# Side-chain replacements in an antibody Fv against a Muriicola response regulator

Target, a response regulator from Muriicola (possibly a single domain): MNKIRIAGIVDDDPIVIFGMKLMLKQVDADLQTHVWNNGQEAIEGLKALVENGKPLPDVIFLDLTMPIMDGWDFLDALQKATLPGKEKMRIFVLSSSINPVDRERALENKEVIDFIVKPLKEARLKEILSLAS

Starting Fv, with heavy (HC) and light (LC) chain variable domains: VH: EVQLQESGPSLVKPSQTLSLTCSVTGDSGNSPMWSWIRKFPGNKLEYMGYIRFNGFIFYHPSLKSRISITRDTSKNQYYLQLNSVTTEDTATYYCARRTGTYWGQGTSVTVSS VL: DIVLTQSPATLSVTPGDSVSLSCRASQSAEELIHWYQQKSHESPRLLIKYTTFLASGIPSRFSGSGSGTDFTLSINSVETEDFGMYFCQQQGFLRYTFGGGTKLEIK

Predicted complex (target, then binder):
């Protein structure tokens, strides 16, 4: 995989979203960012990108706890969806949970790369963005 | 029952490429990740790298210039190549499910002139 | 990389003794520490996952504890089949590393 060009943020917390957008901008000013506020918006957003011939995100930062459709529901919907290229997306789950059952469950999803206990620090974000190289 | 079996040469000359195969039975496509780990003659373990189901590959930084991990999902086989080996690469090589839930039997590789 | 230092390097005990094996991390391991046993001529076997969780089929005389940088594997009343090597492993972000091992041997 070459350079990461498109990131997705799936989180309902505006403070987290704002902080992540700032960190992403500081690390790579040319990085495109999609923001979805719950699992339903995210899955519909991904479908719309495919329908419009637009590229899917290279990485997605996914919160587990969200209203309407949580992160677990999003992962289930993604697994069922027919989205060309979805298998190339690299999902990093962000969670306040330290329960290893949650970590094990998340990592059984084929698009999930890792489980990160919040908060996501800038140094870790830089590492994630460099994995494409 | 999940079973892993490493196979490949037991003796490799310095500067050559070490190529190993991990054959997996009893776990058709269910694991999200497969790993390569080696044990040196001093009982020191080194985590070499892994490949995830979605094709994401991670290599230990010390090996990044010499290592290649690939797979053939139709055969349920996972491959390790280690280029430009030296005597320091003499070890028992293991494949493992995930980070170490199940380990193969291991294959002993000696690098010697 | 997070460096894991195991101590002691060798522990000699009589069957029936209770023992504790130490694993210290160079920085916080976020309790993502696993413990493995390797007997002579065998492959490693997972004993403890995520610091405290006993793996399937492992006897209850094994237990794990710790947090931050200090982790312990305990064996209550060592049995003859318990002699061998013990390794800790951290499952930190992407970069997994092993400790140097502790050899548990009969006195």
């Amino acid at each position: 995989m070459n350079k990461i060009r498109i990131a997705g943020i799936v989180d309902d917390d505006p403070i987290v979203i704002f902080g992540m957008k700032l960190m992403l901008k500081q690390v790579d000013a040319d990085l495109q960012t999609h923001v979805w506020n719950n699992g339903q918006e995210a899955i519909e957003g991904l479908k719309a990108l495919v329908e419009n011939g637009k590229p899917l995100p290279d990485v997605i930062f996914l919160d587990l706890t969200m209203p309407i459709m949580d992160g677990w529901d999003f992962l289930d919907a993604l697994q069922k969806a027919t989205l060309p290229g979805k298998e190339k997306m690299r999902i990093f789950v962000l969670s306040s949970s330290i329960n290893p059952v949650d970590r094990e469950r998340a990592l059984e999803n084929k698009e999930v790369i890792d489980f990160i206990v919040k908060p996501l620090k800038e140094a870790r974000l830089k590492e994630i963005l460099s994995l494409a190289s | 029952e999940v079973q892993l079996q490493e196979s490949g040469p037991s003796l490799v000359k310095p500067s050559q490429t070490l190529s190993l195969t991990c054959s997996v039975t009893g776990d058709s496509g269910n694991s999200p990740m497969w790993s390569w780990i080696r044990k040196f003659p001093g009982n020191k373990l080194e985590y070499m790298g892994y490949i995830r189901f979605n094709g994401f590959i991670f290599y230990h930084p010390s090996l990044k210039s010499r290592i290649s991990i690939t797979r053939d999902t139709s055969k349920n086989q996972y491959y390790l190549q280690l280029n430009s080996v030296t005597t320091e690469d003499t070890a028992t090589y293991y494949c493992a499910r995930r980070t170490g839930t199940y380990w193969g039997q291991g294959t002993s590789v000696t690098v010697s002139s | 990389d997070i460096v894991l230092t195991q101590s002691p390097a060798t522990l000699s005990v009589t069957p029936g003794d209770s023992v504790s094996l130490s694993c210290r991390a160079s920085q916080s391991a976020e309790e993502l520490i696993h413990w493995y046993q390797q007997k002579s001529h065998e492959s490693p076997r997972l004993l403890i996952k995520y610091t405290t969780f006993l793996a399937s089929g492992i006897p209850s005389r094994f237990s794990g504890s710790g947090s931050g940088t200090d982790f312990t594997l305990s064996i209550n009343s060592v049995e003859t089949e318990d002699f061998g090597m013990y390794f800790c492993q951290q499952q930190g972000f992407l970069r997994y590393t092993f400790g140097g091992g502790t050899k548990l041997e009969i006195k």

The site includes helical stretches around Pro100–Glu108 and Ala123–Leu131, strand residues Arg90, Phe92 and Asp114, and loop residues Lys110, Ile113 and Lys121. Numbering is sequential along each chain; antibody residues are marked HC or LC, and unmarked residues are the target's.

All structures and outcomes are computed predictions, with no affinity measurements behind them. Each mutant is built on, and compared with, the best design so far, called the baseline.

## 1. HC R52E and LC F93A

HC Arg52 hydrogen-bonds to the backbone of Leu107 and Val112 and contacts Ile113. LC Phe93 lies against Phe92, Asp114, Ile116, Arg124, Glu127 and Ile128.

Predicted affinity is much lower, and no reliable binding mode emerges. Alanine probably leaves a gap, while glutamate may be poorly suited to nearby backbone carbonyls.

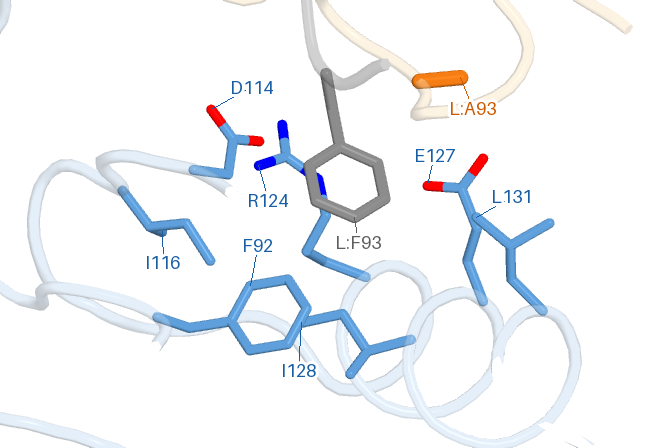
LC F93A near Phe92, Arg124 and Ile128, with the old side chain gray, the new one orange and target residues blue. The close-ups each come from a single predicted structure, whose polar contacts are dashed; the text follows the consensus of the predictions, so the two can differ.

## 2. HC R98K and LC L94W

HC Arg98 forms a salt bridge with Glu108, and LC Leu94 rests on Leu131.

The pair is predicted to diminish binding sharply, leaving the Fv's position uncertain. Lysine keeps the charge but lacks arginine's broad hydrogen-bonding group, and tryptophan may be too bulky; either could be responsible.

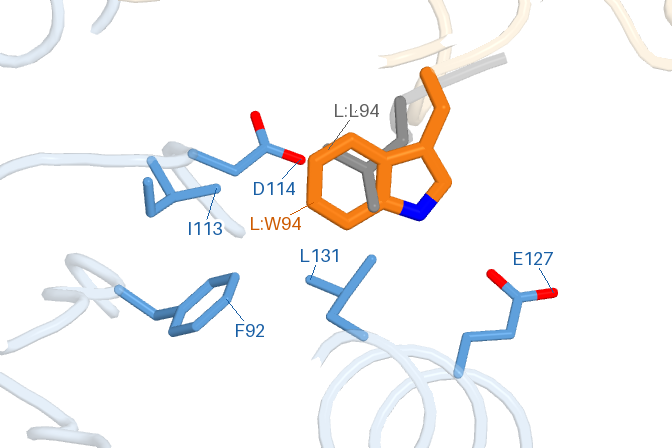
LC L94W with Phe92, Asp114 and Leu131.

## 3. LC Q91W and LC F93W

LC Gln91 grazes Arg103 and Leu107, while LC Phe93 occupies the surface around Phe92 and Ile128.

Predicted affinity falls far below the baseline. The complex cannot be modelled with confidence, perhaps because two large rings crowd CDR-L3.

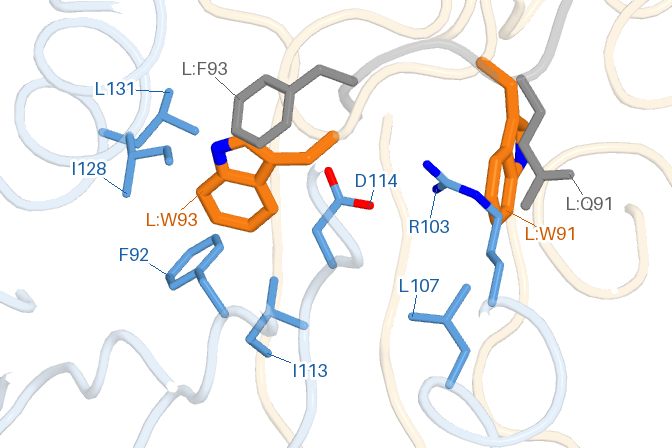
LC Q91W and LC F93W with Phe92, Arg103, Leu107 and Ile128.

## 4. HC F56S and LC L32F

HC Phe56 covers Arg90, Ile113 and Leu131, and LC Leu32 leans on Arg103.

This mutant has much lower predicted affinity and no dependable placement. Serine plausibly uncovers a hydrophobic patch, although the larger ring at LC 32 could also interfere.

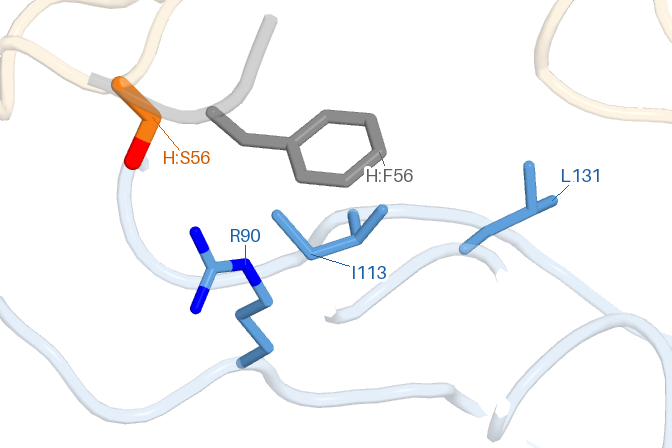
HC F56S with Arg90, Ile113 and Leu131.

## 5. HC F58I

HC Phe58, in CDR-H2, makes no persistent contact with the target.

The replacement is predicted to boost binding and joins the baseline. HC Ile58 also lacks a stable contact, but the LC Gln91 backbone gains a hydrogen bond to Arg103. Local contacts do not explain the gain, which may be indirect.

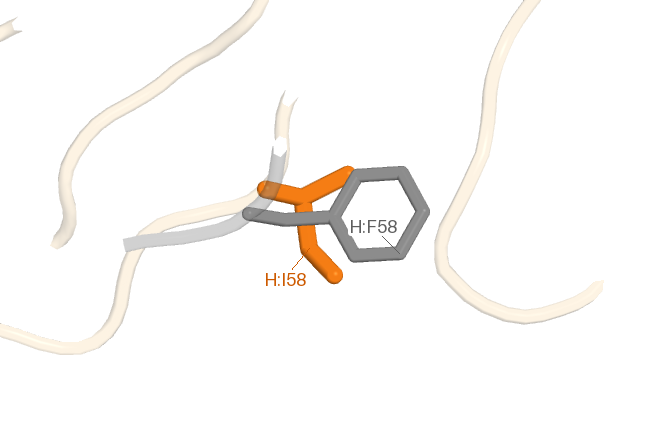
HC F58I, with no target residue close enough to be drawn.

## 6. LC K49H and LC F93D

Framework residue LC Lys49 forms a salt bridge with Glu104. LC Phe93 contacts the patch that includes Phe92, Glu127 and Ile128.

Predicted affinity is lower. LC His49 loses the bridge, and LC Asp93 places a negative charge beside Glu127. Repulsion and lost packing probably outweigh a new hydrogen bond from the LC Leu94 backbone to Glu127.

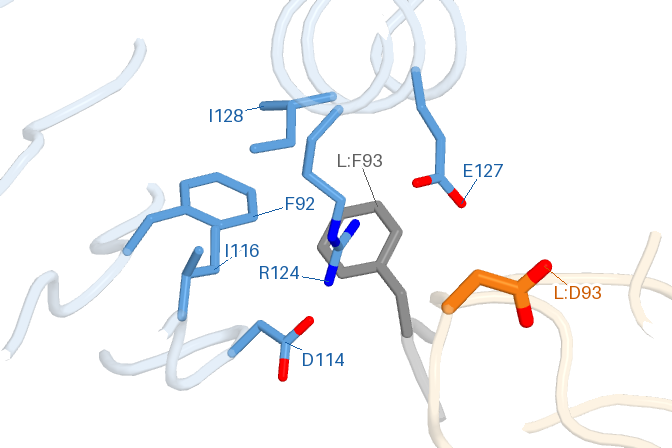
LC F93D with Phe92, Arg124, Glu127 and Ile128.

## 7. LC Y50H and LC L94Y

LC Tyr50 lies across Pro100, Arg103 and Glu104. LC Leu94 touches Asp114 and Leu131, and its backbone hydrogen-bonds to Asp114.

A steep drop in affinity is predicted, with no well-defined complex. Histidine may cover the helix less effectively, and tyrosine, like tryptophan earlier, may be too large at LC 94.

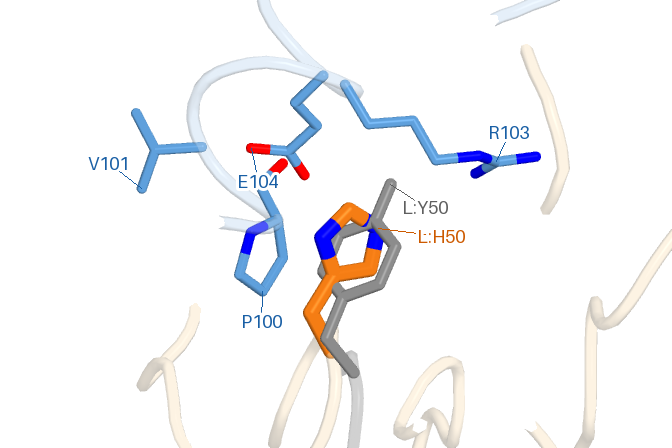
LC Y50H with Pro100, Arg103 and Glu104.

## 8. LC F53Y and LC G92Y

LC Phe53 sits against Pro100, while LC Gly92 only brushes Arg103 and Asp114.

Predicted affinity is higher, and both replacements are carried forward. LC Tyr53 retains the Pro100 contact, and LC Tyr92 packs against Arg124 and hydrogen-bonds to it. The added arginine contact is the likelier cause, though neither replacement is tested alone.

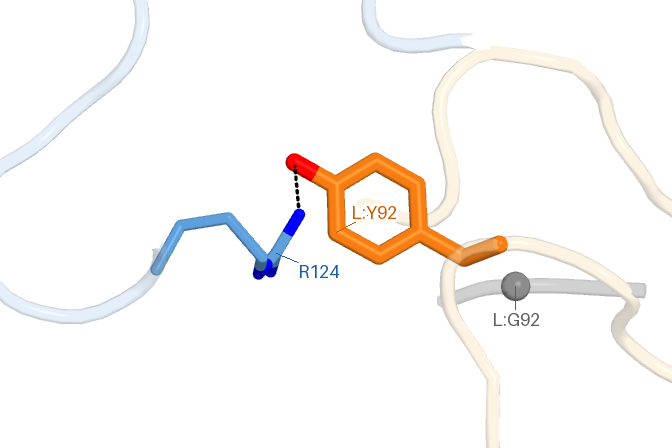
LC G92Y with Arg124.

## 9. HC R52Y

HC Arg52 contacts Ile113 and, in this baseline, hydrogen-bonds to the backbone of Leu107, Asn109 and Val112.

Tyrosine is predicted to boost binding greatly and is retained. It keeps the Ile113 contact without those hydrogen bonds. Salt bridges appear from HC Arg97 to Glu108, HC Arg98 to Glu104 and LC Glu30 to Lys121, while HC Asn54 leaves Lys110 and LC Lys49 leaves Glu104. The ring may suit Ile113 and let the Fv settle with better charge pairing.

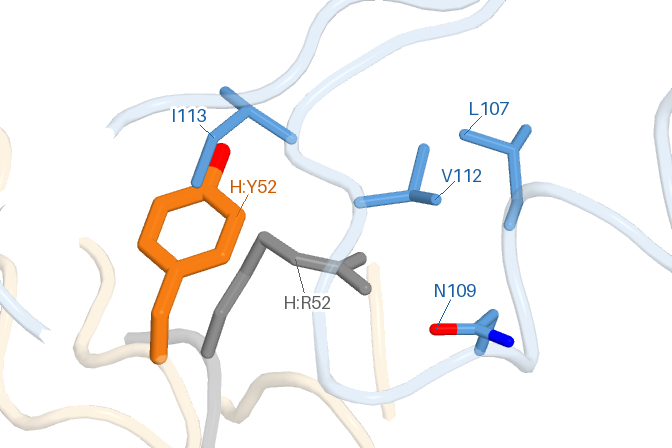
HC R52Y with Leu107, Asn109, Val112 and Ile113.

## 10. HC N54Q

HC Asn54 now makes only glancing contact with Glu87 and Met89.

Predicted affinity is essentially unchanged, so the baseline keeps asparagine. The longer HC Gln54 reaches Glu87 and Glu111, but the bridge from LC Glu30 to Lys121 disappears. The effects may cancel, or both may be minor.

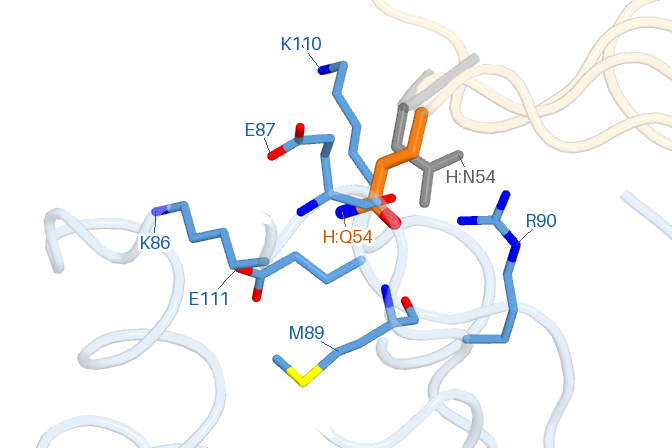
HC N54Q with Glu87, Met89 and Glu111.

## 11. HC P32I and HC R98L

HC Pro32 touches Glu108 and Lys110, and HC Arg98 bridges to Glu104 and Glu108.

Predicted affinity is far lower. HC Ile32 contacts Leu107 and Glu108, but HC Leu98 has no lasting partner. The bridges from HC Arg97 to Glu108 and LC Glu31 to Arg103 also vanish. Although LC Lys49 regains Glu104, weakened charge pairing is a likely cause.

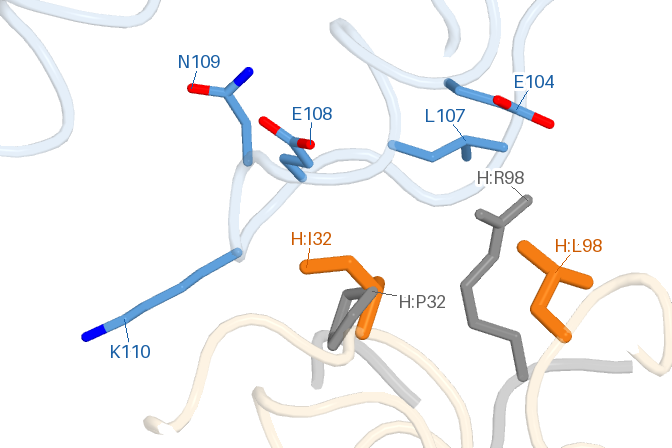
HC P32I and HC R98L with Glu104, Leu107, Glu108 and Lys110.

## 12. HC F53R and HC R98Y

HC Phe53 rests against Lys110, while HC Arg98 pairs with Glu104 and Glu108.

Together the replacements are predicted to diminish binding. HC Arg53 hydrogen-bonds to the backbone of Leu107 and Glu108, and HC Tyr98 hydrogen-bonds to Glu104 and contacts Leu107. These gains apparently cannot offset the salt bridges lost at HC 97, HC 98 and LC 31.

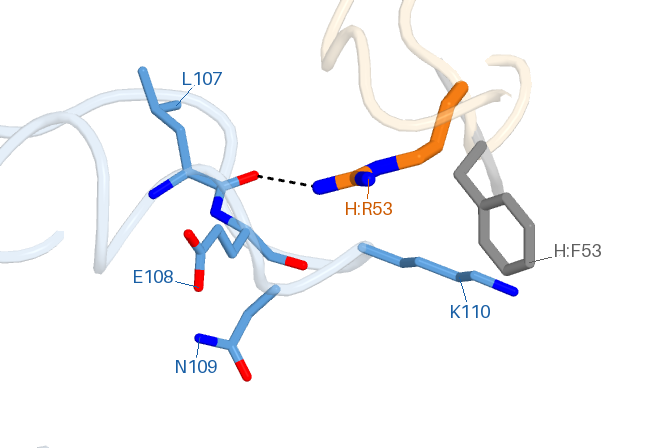
HC F53R with Leu107, Glu108 and Lys110.

## 13. LC E31D and LC Q91S

LC Glu31 forms a salt bridge with Arg103, and LC Gln91 lightly touches Leu107.

The mutant has higher predicted affinity and becomes the baseline. LC Asp31 preserves the bridge, LC Ser91 grazes Arg124, and LC Leu32 loses contact with Arg103. Shorter side chains may ease the fit, but the contacts offer no clear explanation.

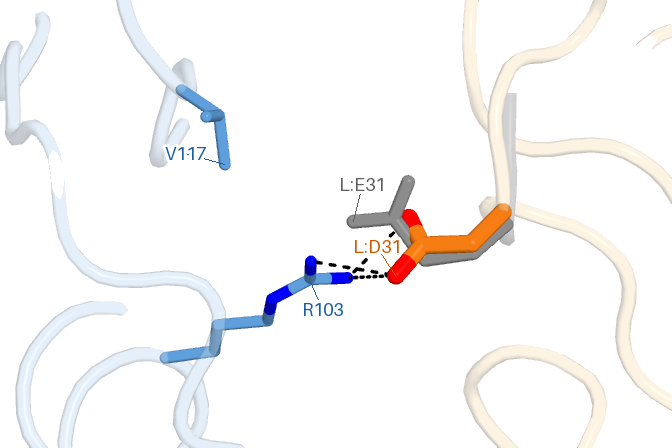
LC E31D with Arg103 and Val117.

## 14. HC R98Q and LC R95S

HC Arg98 bridges to Glu104 and Glu108, and the LC Arg95 backbone hydrogen-bonds to Glu127.

Predicted affinity is lower. LC Ser95 keeps the backbone bond and adds a side-chain bond to Glu127, whereas HC Gln98 merely skims Leu107. The lost salt bridges are the more probable cause, even with LC Lys49 returning to Glu104.

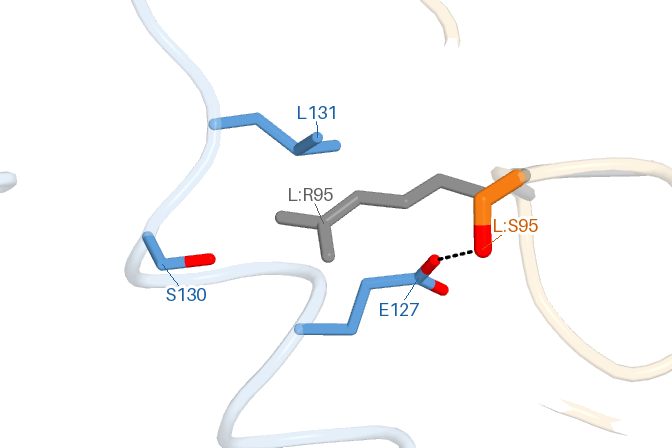
LC R95S with Glu127, Ser130 and Leu131.

## 15. LC E30R and LC F93R

LC Glu30 pairs with Lys121, and LC Phe93 now lies along Ala123, Arg124 and Glu127.

This combination is predicted to diminish binding severely. LC Arg30 trades the bridge for contact with Val117. LC Arg93 pairs with Glu127 but sits close to Arg124, while LC Asp31 loses its Arg103 bridge and LC Tyr92 its packing on Arg124. Added positive charge probably conflicts with these basic residues.

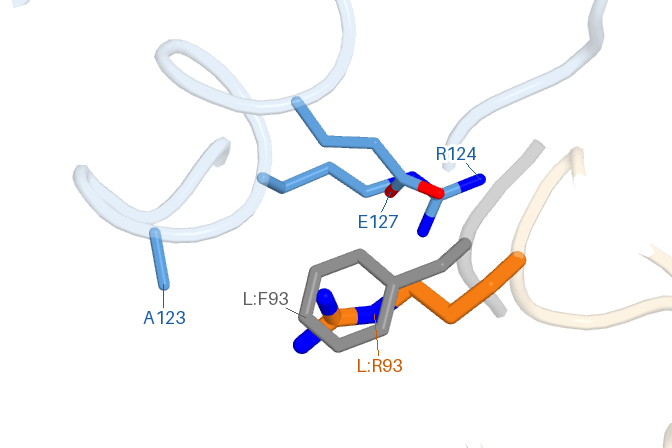
LC F93R with Ala123, Arg124 and Glu127.

## Best design and the target's preferences

The best design is mutant 13, which carries HC R52Y and F58I with LC E31D, F53Y, Q91S and G92Y. Its interface is modelled confidently, and its predicted affinity is much higher than that of the starting Fv.

Final sequence: VH: EVQLQESGPSLVKPSQTLSLTCSVTGDSGNSPMWSWIRKFPGNKLEYMGYIYFNGFIIYHPSLKSRISITRDTSKNQYYLQLNSVTTEDTATYYCARRTGTYWGQGTSVTVSS VL: DIVLTQSPATLSVTPGDSVSLSCRASQSAEDLIHWYQQKSHESPRLLIKYTTYLASGIPSRFSGSGSGTDFTLSINSVETEDFGMYFCQQSYFLRYTFGGGTKLEIK

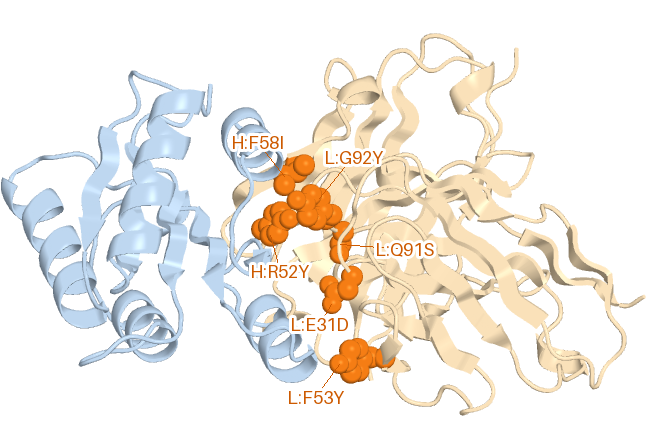
The final complex, with the target pale blue, the binder pale orange and side chains that differ from the start as orange spheres.

The predictions favor matched charges: arginines at HC 97 and HC 98 facing the Glu104–Glu108 surface, and acids at LC 30 and LC 31 facing Lys121 and Arg103. They also favor aromatic packing, with HC Tyr52 on Ile113, HC Phe56 on Arg90, LC Tyr50 and LC Tyr53 on Pro100, and LC Tyr92 and LC Phe93 along Arg124. Aliphatic HC Ile58 and LC Leu94 cover Leu131 in the final model, while HC 54 accepts either amide.

The predictions disfavor replacing HC Arg98, even with lysine, or LC Phe93, where Arg124 and Glu127 make either charge awkward. Other choices to avoid are an acid at HC 52, a base at LC 30, serine at HC 56, histidine at LC 50, and large rings at LC 91 or LC 94. These cautions all come from paired replacements, so each individual penalty remains an inference.